Interviewer: The target is a HEPN domain-containing protein from the TACK group, with this sequence: MMDEYRKGWALRYLREAKAELEAARKIPYMAPSLVVESIRKARNAIYYSLGEPAFIEVLVREEARKVKPTNDSVLRFLMEIEEMVQQLAQLEEVNGEAMMNQADTLVQIATDIVETLTEERFEN

The starting binder is this nanobody: QLQLVESGGGLVQAGGSLRLSCTASGSMKLAGWFRQGPGKEREFVAVILLSGGRTYYVDSVKGRFTISRDNAKNTLYLQMNSLKSEDTAVYYCAAVSERNPLIIYWGKGTRVTVSS

Designer: All the structures and binding effects here are predicted by computation, and none is measured.

Interviewer: With residues numbered sequentially along each chain, not by an antibody scheme, what does tryptophan in place of the binder's Leu49 do?

Designer: That mutant ranks worse than the start. Leu49 rests against Val58 and Glu62 on a target helix, and with tryptophan there is no reliable prediction of how the binder sits. The double ring may be too bulky for that spot, and the starting design remains the running best.

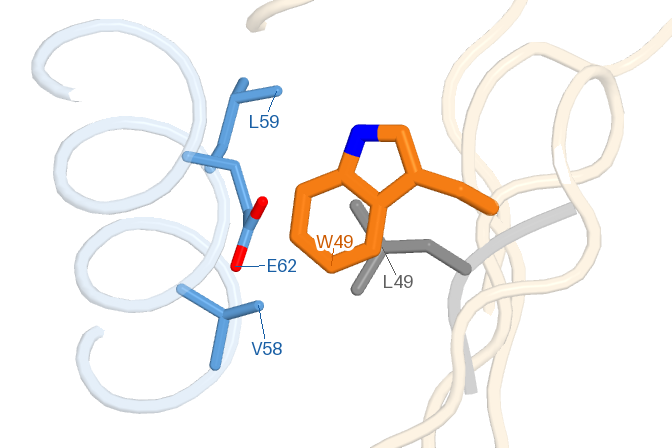
Tryptophan in place of Leu49, with the old side chain gray, the new one orange, and target residues Val58, Leu59 and Glu62 blue. In every panel, a dashed line is a polar contact in that particular model; some don't hold up in repeat predictions, and the text doesn't count them.

Interviewer: And valine in place of Leu49?

Designer: It ranks better and becomes the running best. Valine keeps the contact with the target's Glu62 but no longer reaches Val58. Elsewhere in the binder, Leu30 picks up Val58, Val47 lets go of it, and Tyr56 stops packing against Glu62. A shorter side chain may let the surrounding residues settle more comfortably on the helix.

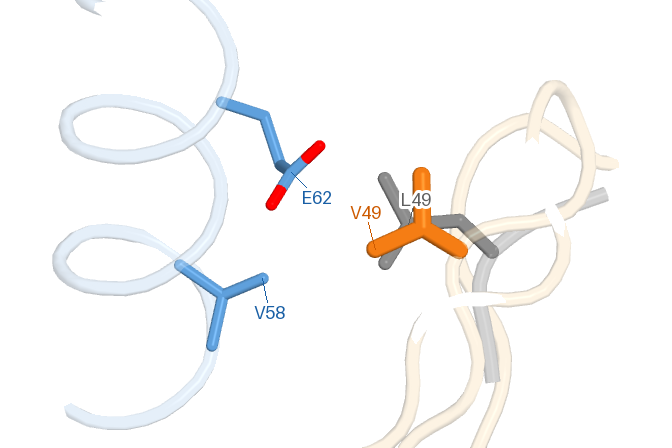
Valine in place of Leu49, beside target residues Val58 and Glu62.

Interviewer: With Val49 carried forward, what about arginine in place of Ala94?

Designer: The mutant ranks far worse, so alanine stays. Its methyl group lies against the ring of the target's Phe55, while the arginine version cannot be placed with confidence. A long, charged side chain is probably hard to accommodate in that close, hydrophobic setting.

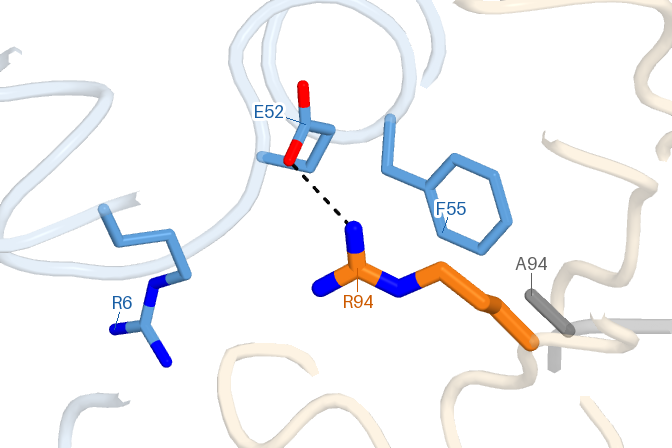
Arginine in place of Ala94, with target residues Arg6, Glu52 and Phe55.

Interviewer: How does isoleucine in place of Val49 fare?

Designer: It ranks worse than the running best. Isoleucine reaches the target's Val58 as well as Glu62, and the binder's Ile104 gains contact with the target's Phe55, so lost contacts cannot explain the result. Valine is favored over leucine, tryptophan and isoleucine, which suggests that space here is limited.

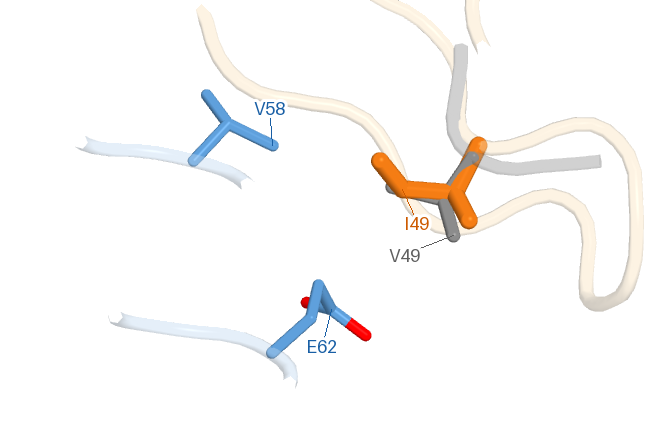
Isoleucine in place of Val49, next to target residues Val58 and Glu62.

Interviewer: Suppose isoleucine in place of Val49 comes with serine in place of Arg54 and tyrosine in place of Val96.

Designer: Together they rank far worse, and no dependable complex emerges. In the running best, Arg54 forms a salt bridge with the target's Glu62, and Val96 touches the target's Phe55. Serine cannot supply that charge and tyrosine may crowd the ring, but the loss cannot be assigned to any one substitution.

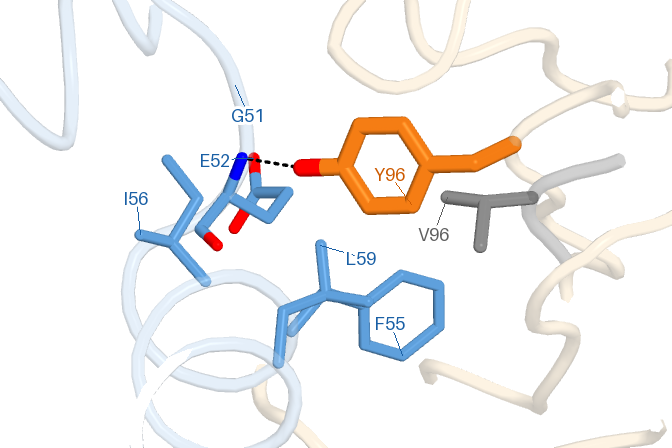
Tyrosine in place of Val96, with target residues Gly51, Glu52, Phe55, Ile56 and Leu59.

Interviewer: What happens with isoleucine in place of Gly32?

Designer: This ranks far worse. Gly32 only grazes the target's Phe55, and the mutant's position on the target is uncertain. Glycine's lack of a side chain may be what leaves room for that ring, or the binder's own fold may need it. A position can matter even when it makes little contact.

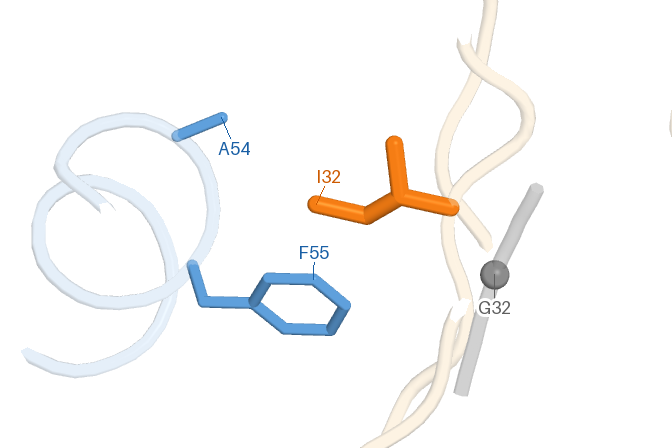
Isoleucine in place of Gly32, near target residues Ala54 and Phe55.

Interviewer: What about isoleucine in place of Val47, glycine in place of Arg54 and arginine in place of Ala94?

Designer: The combination ranks worse and is dropped. Ile47 extends from the target's Phe55 to Ala54 and Val58, Arg94 touches Phe55 and forms a salt bridge with the target's Glu52, and the binder's Ile104 also meets Phe55. Gly54, however, loses the bridge to Glu62 and holds no lasting contact, which may offset those gains. Arginine can evidently be modelled at position 94 in this company, so crowding there is not absolute.

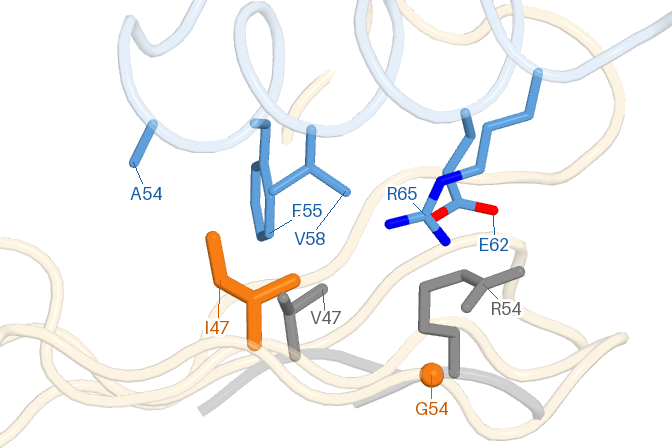
Isoleucine in place of Val47 and glycine in place of Arg54, with target residues Ala54, Phe55, Val58, Glu62 and Arg65.

Interviewer: How does histidine in place of Tyr56 compare?

Designer: Histidine ranks worse. The tyrosine leans on the target's Val58 and hydrogen-bonds to Glu62. Histidine still meets Val58, but it packs against the target's Arg61 and moves its hydrogen bond there. The shorter side chain probably cannot reach Glu62, and the new bond seems an inadequate replacement.

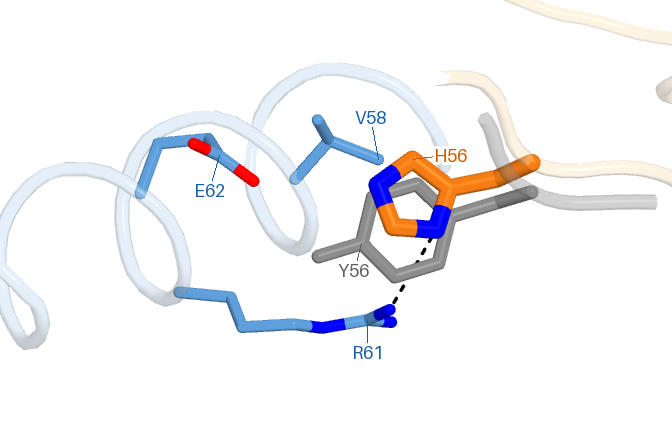
Histidine in place of Tyr56, with target residues Val58, Arg61 and Glu62.

Interviewer: And lysine in place of Arg54?

Designer: Although it keeps the positive charge, it ranks worse. Arginine pairs with the target's Glu62 and packs against the target's Arg65, despite their like charges. Lysine loses both interactions yet stays near Arg65, so it appears to keep the repulsion without the compensation. Arginine's reach and flat guanidinium group probably matter along with its charge.

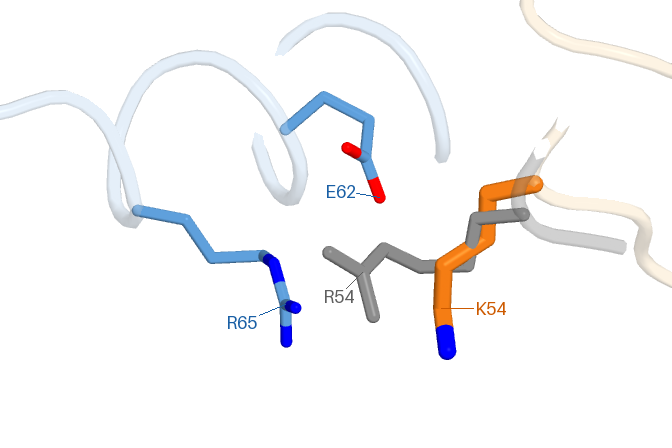
Lysine in place of Arg54, shown with target residues Glu62 and Arg65.

Interviewer: What does methionine in place of Tyr56 give?

Designer: A mutant that ranks worse. Methionine merely brushes the target's Ala54 and Val58, and the hydrogen bond to Glu62 disappears. The binder's Phe34 also loses Ala54, though its Ile104 gains Phe55. A flexible, nonpolar chain seems a poor stand-in for a rigid ring with a polar tip.

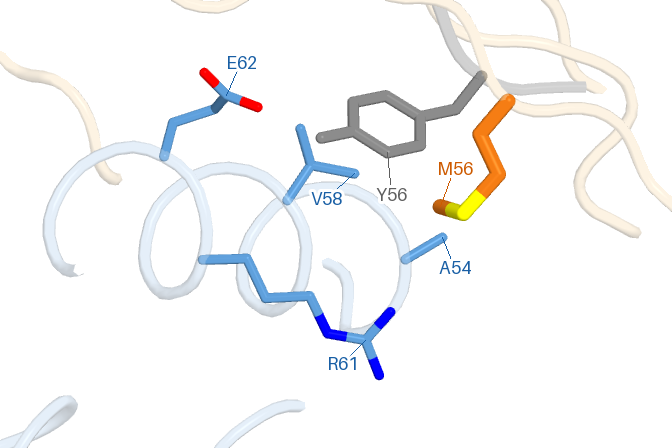
Methionine in place of Tyr56, with target residues Ala54, Val58, Arg61 and Glu62.

Interviewer: And leucine in place of Tyr56?

Designer: Leucine ranks worse too, and its complex is too uncertain for contacts to be read. Its side chain cannot hydrogen-bond to the target's Glu62. Taken with histidine and methionine, this suggests that the position benefits from both packing against Val58 and bonding to Glu62. Tyrosine stays.

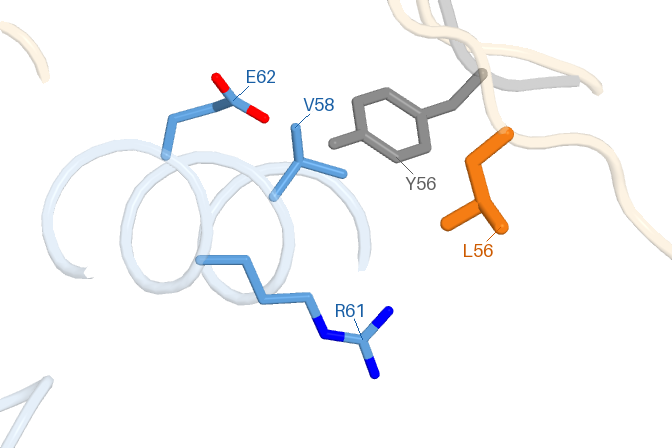
Leucine in place of Tyr56, alongside target residues Val58, Arg61 and Glu62.

Interviewer: What about alanine in place of Val96?

Designer: That ranks far better and joins Val49 in the running best. Alanine touches the target's Phe55 as valine does, and the binder's Ile104 now reaches the ring too. That added contact also appears in mutants that rank worse, so it cannot be the whole explanation. Removing valine's branches plausibly lets Phe55 sit more snugly against the binder.

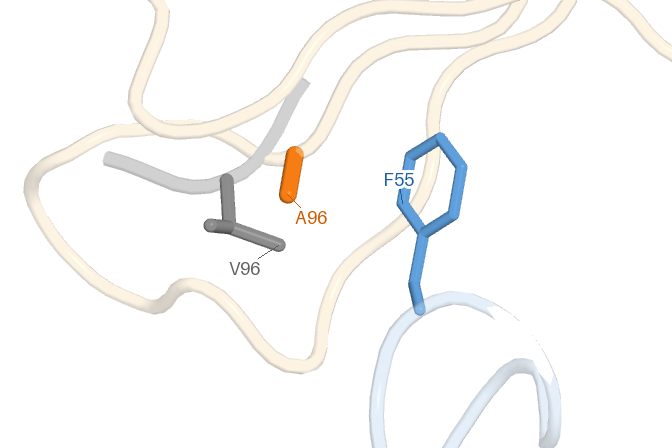
Alanine in place of Val96, beside target residue Phe55.

Interviewer: On that background, what does glycine in place of Leu102 do?

Designer: It ranks far worse, so leucine is kept. Leu102 covers a hydrophobic patch formed by the target's Leu50 and Ile56, whereas glycine only skims Leu50 and Gly51. The binder's Tyr56 regains packing against Glu62, apparently without making up the difference. Trimming here probably leaves the patch uncovered, and glycine may also loosen the binder's loop.

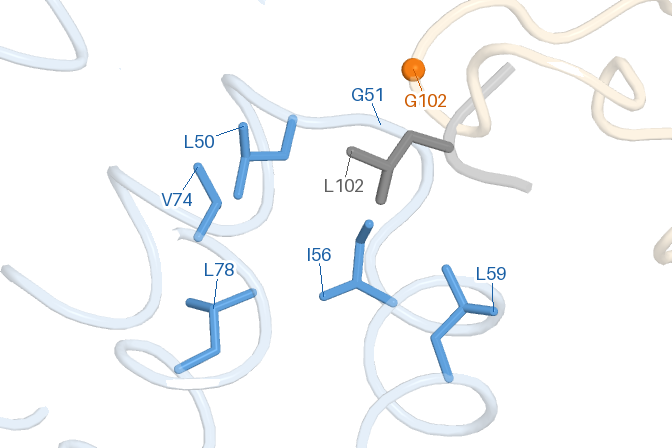
Glycine in place of Leu102, with target residues Leu50, Gly51, Ile56, Leu59, Val74 and Leu78.

Interviewer: How about tyrosine in place of Leu30, phenylalanine in place of Ala95 and asparagine in place of Ile104?

Designer: This mutant ranks better, and all three enter the running best. Tyr30 meets the same target residues as leucine, namely Phe55, Val58 and Leu59. Phe95, like alanine, hardly touches Phe55. Asn104 stays against Phe55 and trades packing against the target's Glu52 for a hydrogen bond to its backbone.

Elsewhere, the binder's Glu41 gains hydrogen bonds to the target's Tyr13 and Tyr48 and packs against Tyr13. The binder's Lys29 loses Leu59, and its Arg42 loses a salt bridge with Glu52. An amide suits a loop, where backbone groups are often free to pair, so the new hydrogen bonds may help, but no single substitution can take the credit.

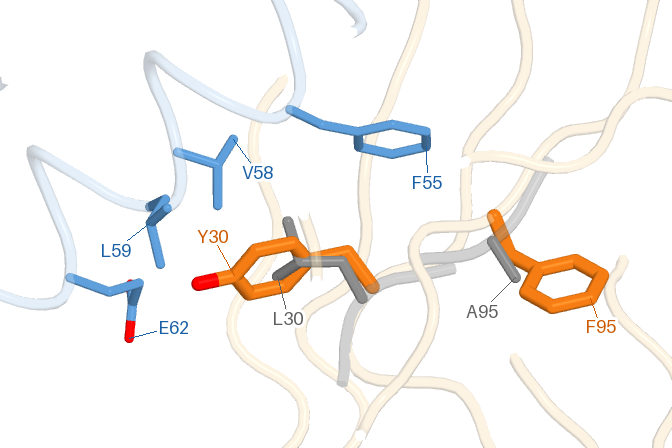
Tyrosine in place of Leu30 and phenylalanine in place of Ala95, with target residues Phe55, Val58, Leu59 and Glu62.

Interviewer: From there, what comes of tryptophan in place of Ala94, leucine in place of Ala96 and glutamine in place of Leu102?

Designer: The result ranks far worse, with no trustworthy placement on the target. Both alanines lie against the target's Phe55 in the running best, and Leu102 meets its Ile56. Larger residues may crowd the ring while glutamine makes a hydrophobic contact polar, though these effects cannot be separated.

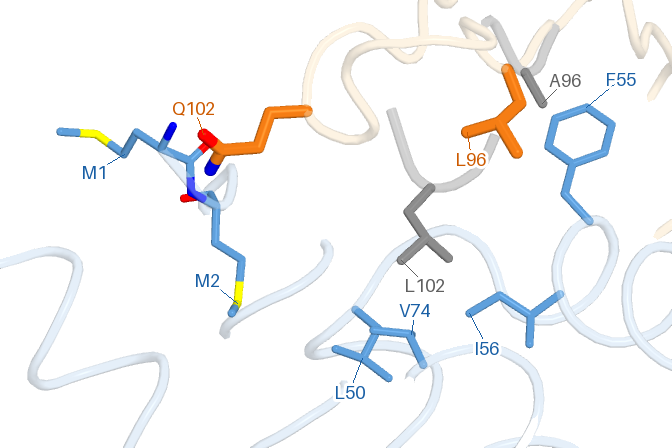
Glutamine in place of Leu102 and leucine in place of Ala96, laid onto the earlier design's pose, with target residues Met1, Met2, Leu50, Phe55, Ile56 and Val74.

Interviewer: What about serine in place of Arg54, alanine in place of Phe95 and glycine in place of Leu102?

Designer: Against the running best it ranks far worse, and how it would dock is unclear. It removes the side chains that pair with the target's Glu62 and cover its Ile56, in line with the earlier losses at binder positions 54 and 102. Phe95 makes only glancing contact with the target's Phe55, and its own contribution remains unknown.

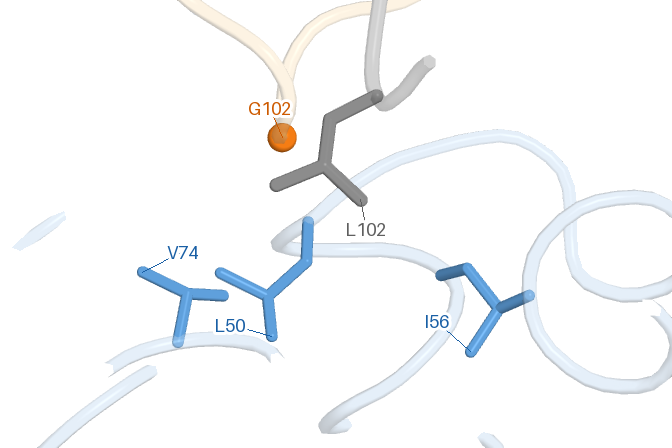
Glycine in place of Leu102, near target residues Leu50, Ile56 and Val74.

Interviewer: And leucine in place of Tyr56, arginine in place of Phe95 and isoleucine in place of Leu102?

Designer: These rank far worse and yield no convincing arrangement of the two proteins. The mutant gives up a tyrosine that lies along the target's Val58, Arg61 and Glu62 and hydrogen-bonds to the last. Arg95 introduces charge near the target's Phe55, and Ile102 reshapes the side chain facing Ile56. Leu56 is already unfavorable alone on an earlier background, but any of the three could contribute.

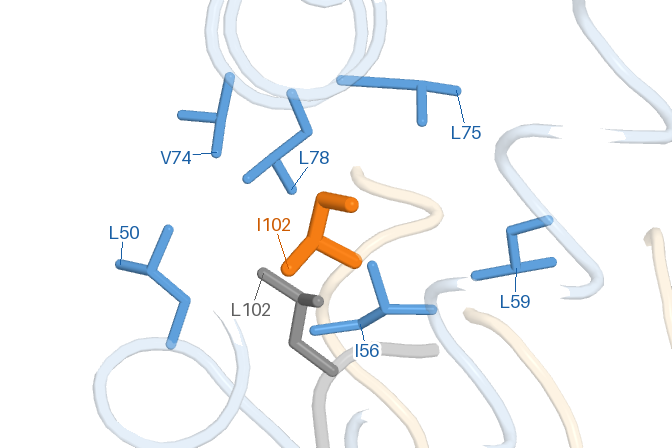
Isoleucine in place of Leu102, with target residues Leu50, Ile56, Leu59, Val74, Leu75 and Leu78.

Interviewer: Which design ranks best overall?

Designer: The one carrying Tyr30, Val49, Phe95, Ala96 and Asn104. It ranks far better than the start, and its interface is predicted with confidence. Its sequence is: QLQLVESGGGLVQAGGSLRLSCTASGSMKYAGWFRQGPGKEREFVAVIVLSGGRTYYVDSVKGRFTISRDNAKNTLYLQMNSLKSEDTAVYYCAFASERNPLINYWGKGTRVTVSS

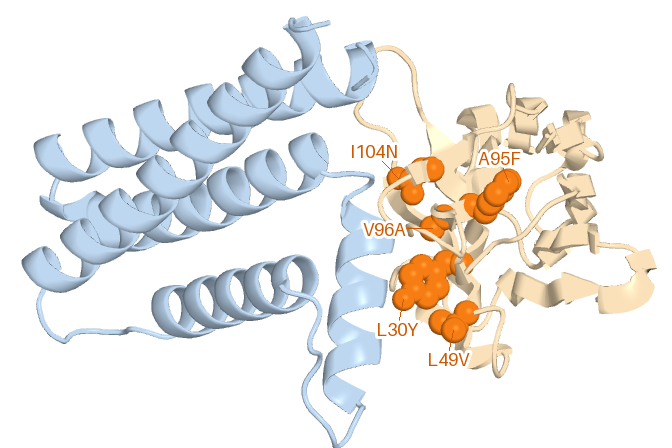
The whole final complex, with the target pale blue, the binder pale orange, and side chains that differ from the start as orange spheres.

Interviewer: So what does this target want from a binder?

Designer: The predictions favor a close, largely hydrophobic fit around the target's Phe55. The binder's Tyr30, Phe34 and Val47 pack against it, while glycine at 32 and alanines at 94 and 96 seem to leave it room. Near the target's Glu62, they favor a compact valine at binder position 49, arginine at 54 for the salt bridge, and tyrosine at 56 for packing and a hydrogen bond.

They also favor leucine at 102 against the target's Ile56. The best model adds hydrogen bonds from the binder's Asn104 to the target's Glu52 backbone and from its Glu41 to the target's Tyr13 and Tyr48, though their separate value is untested. For predicted binding, avoid bulk at binder positions 32, 49, 94 and 96, replacements for Arg54 or Tyr56 even when they look conservative, and the loss of the hydrophobic side chain at 102.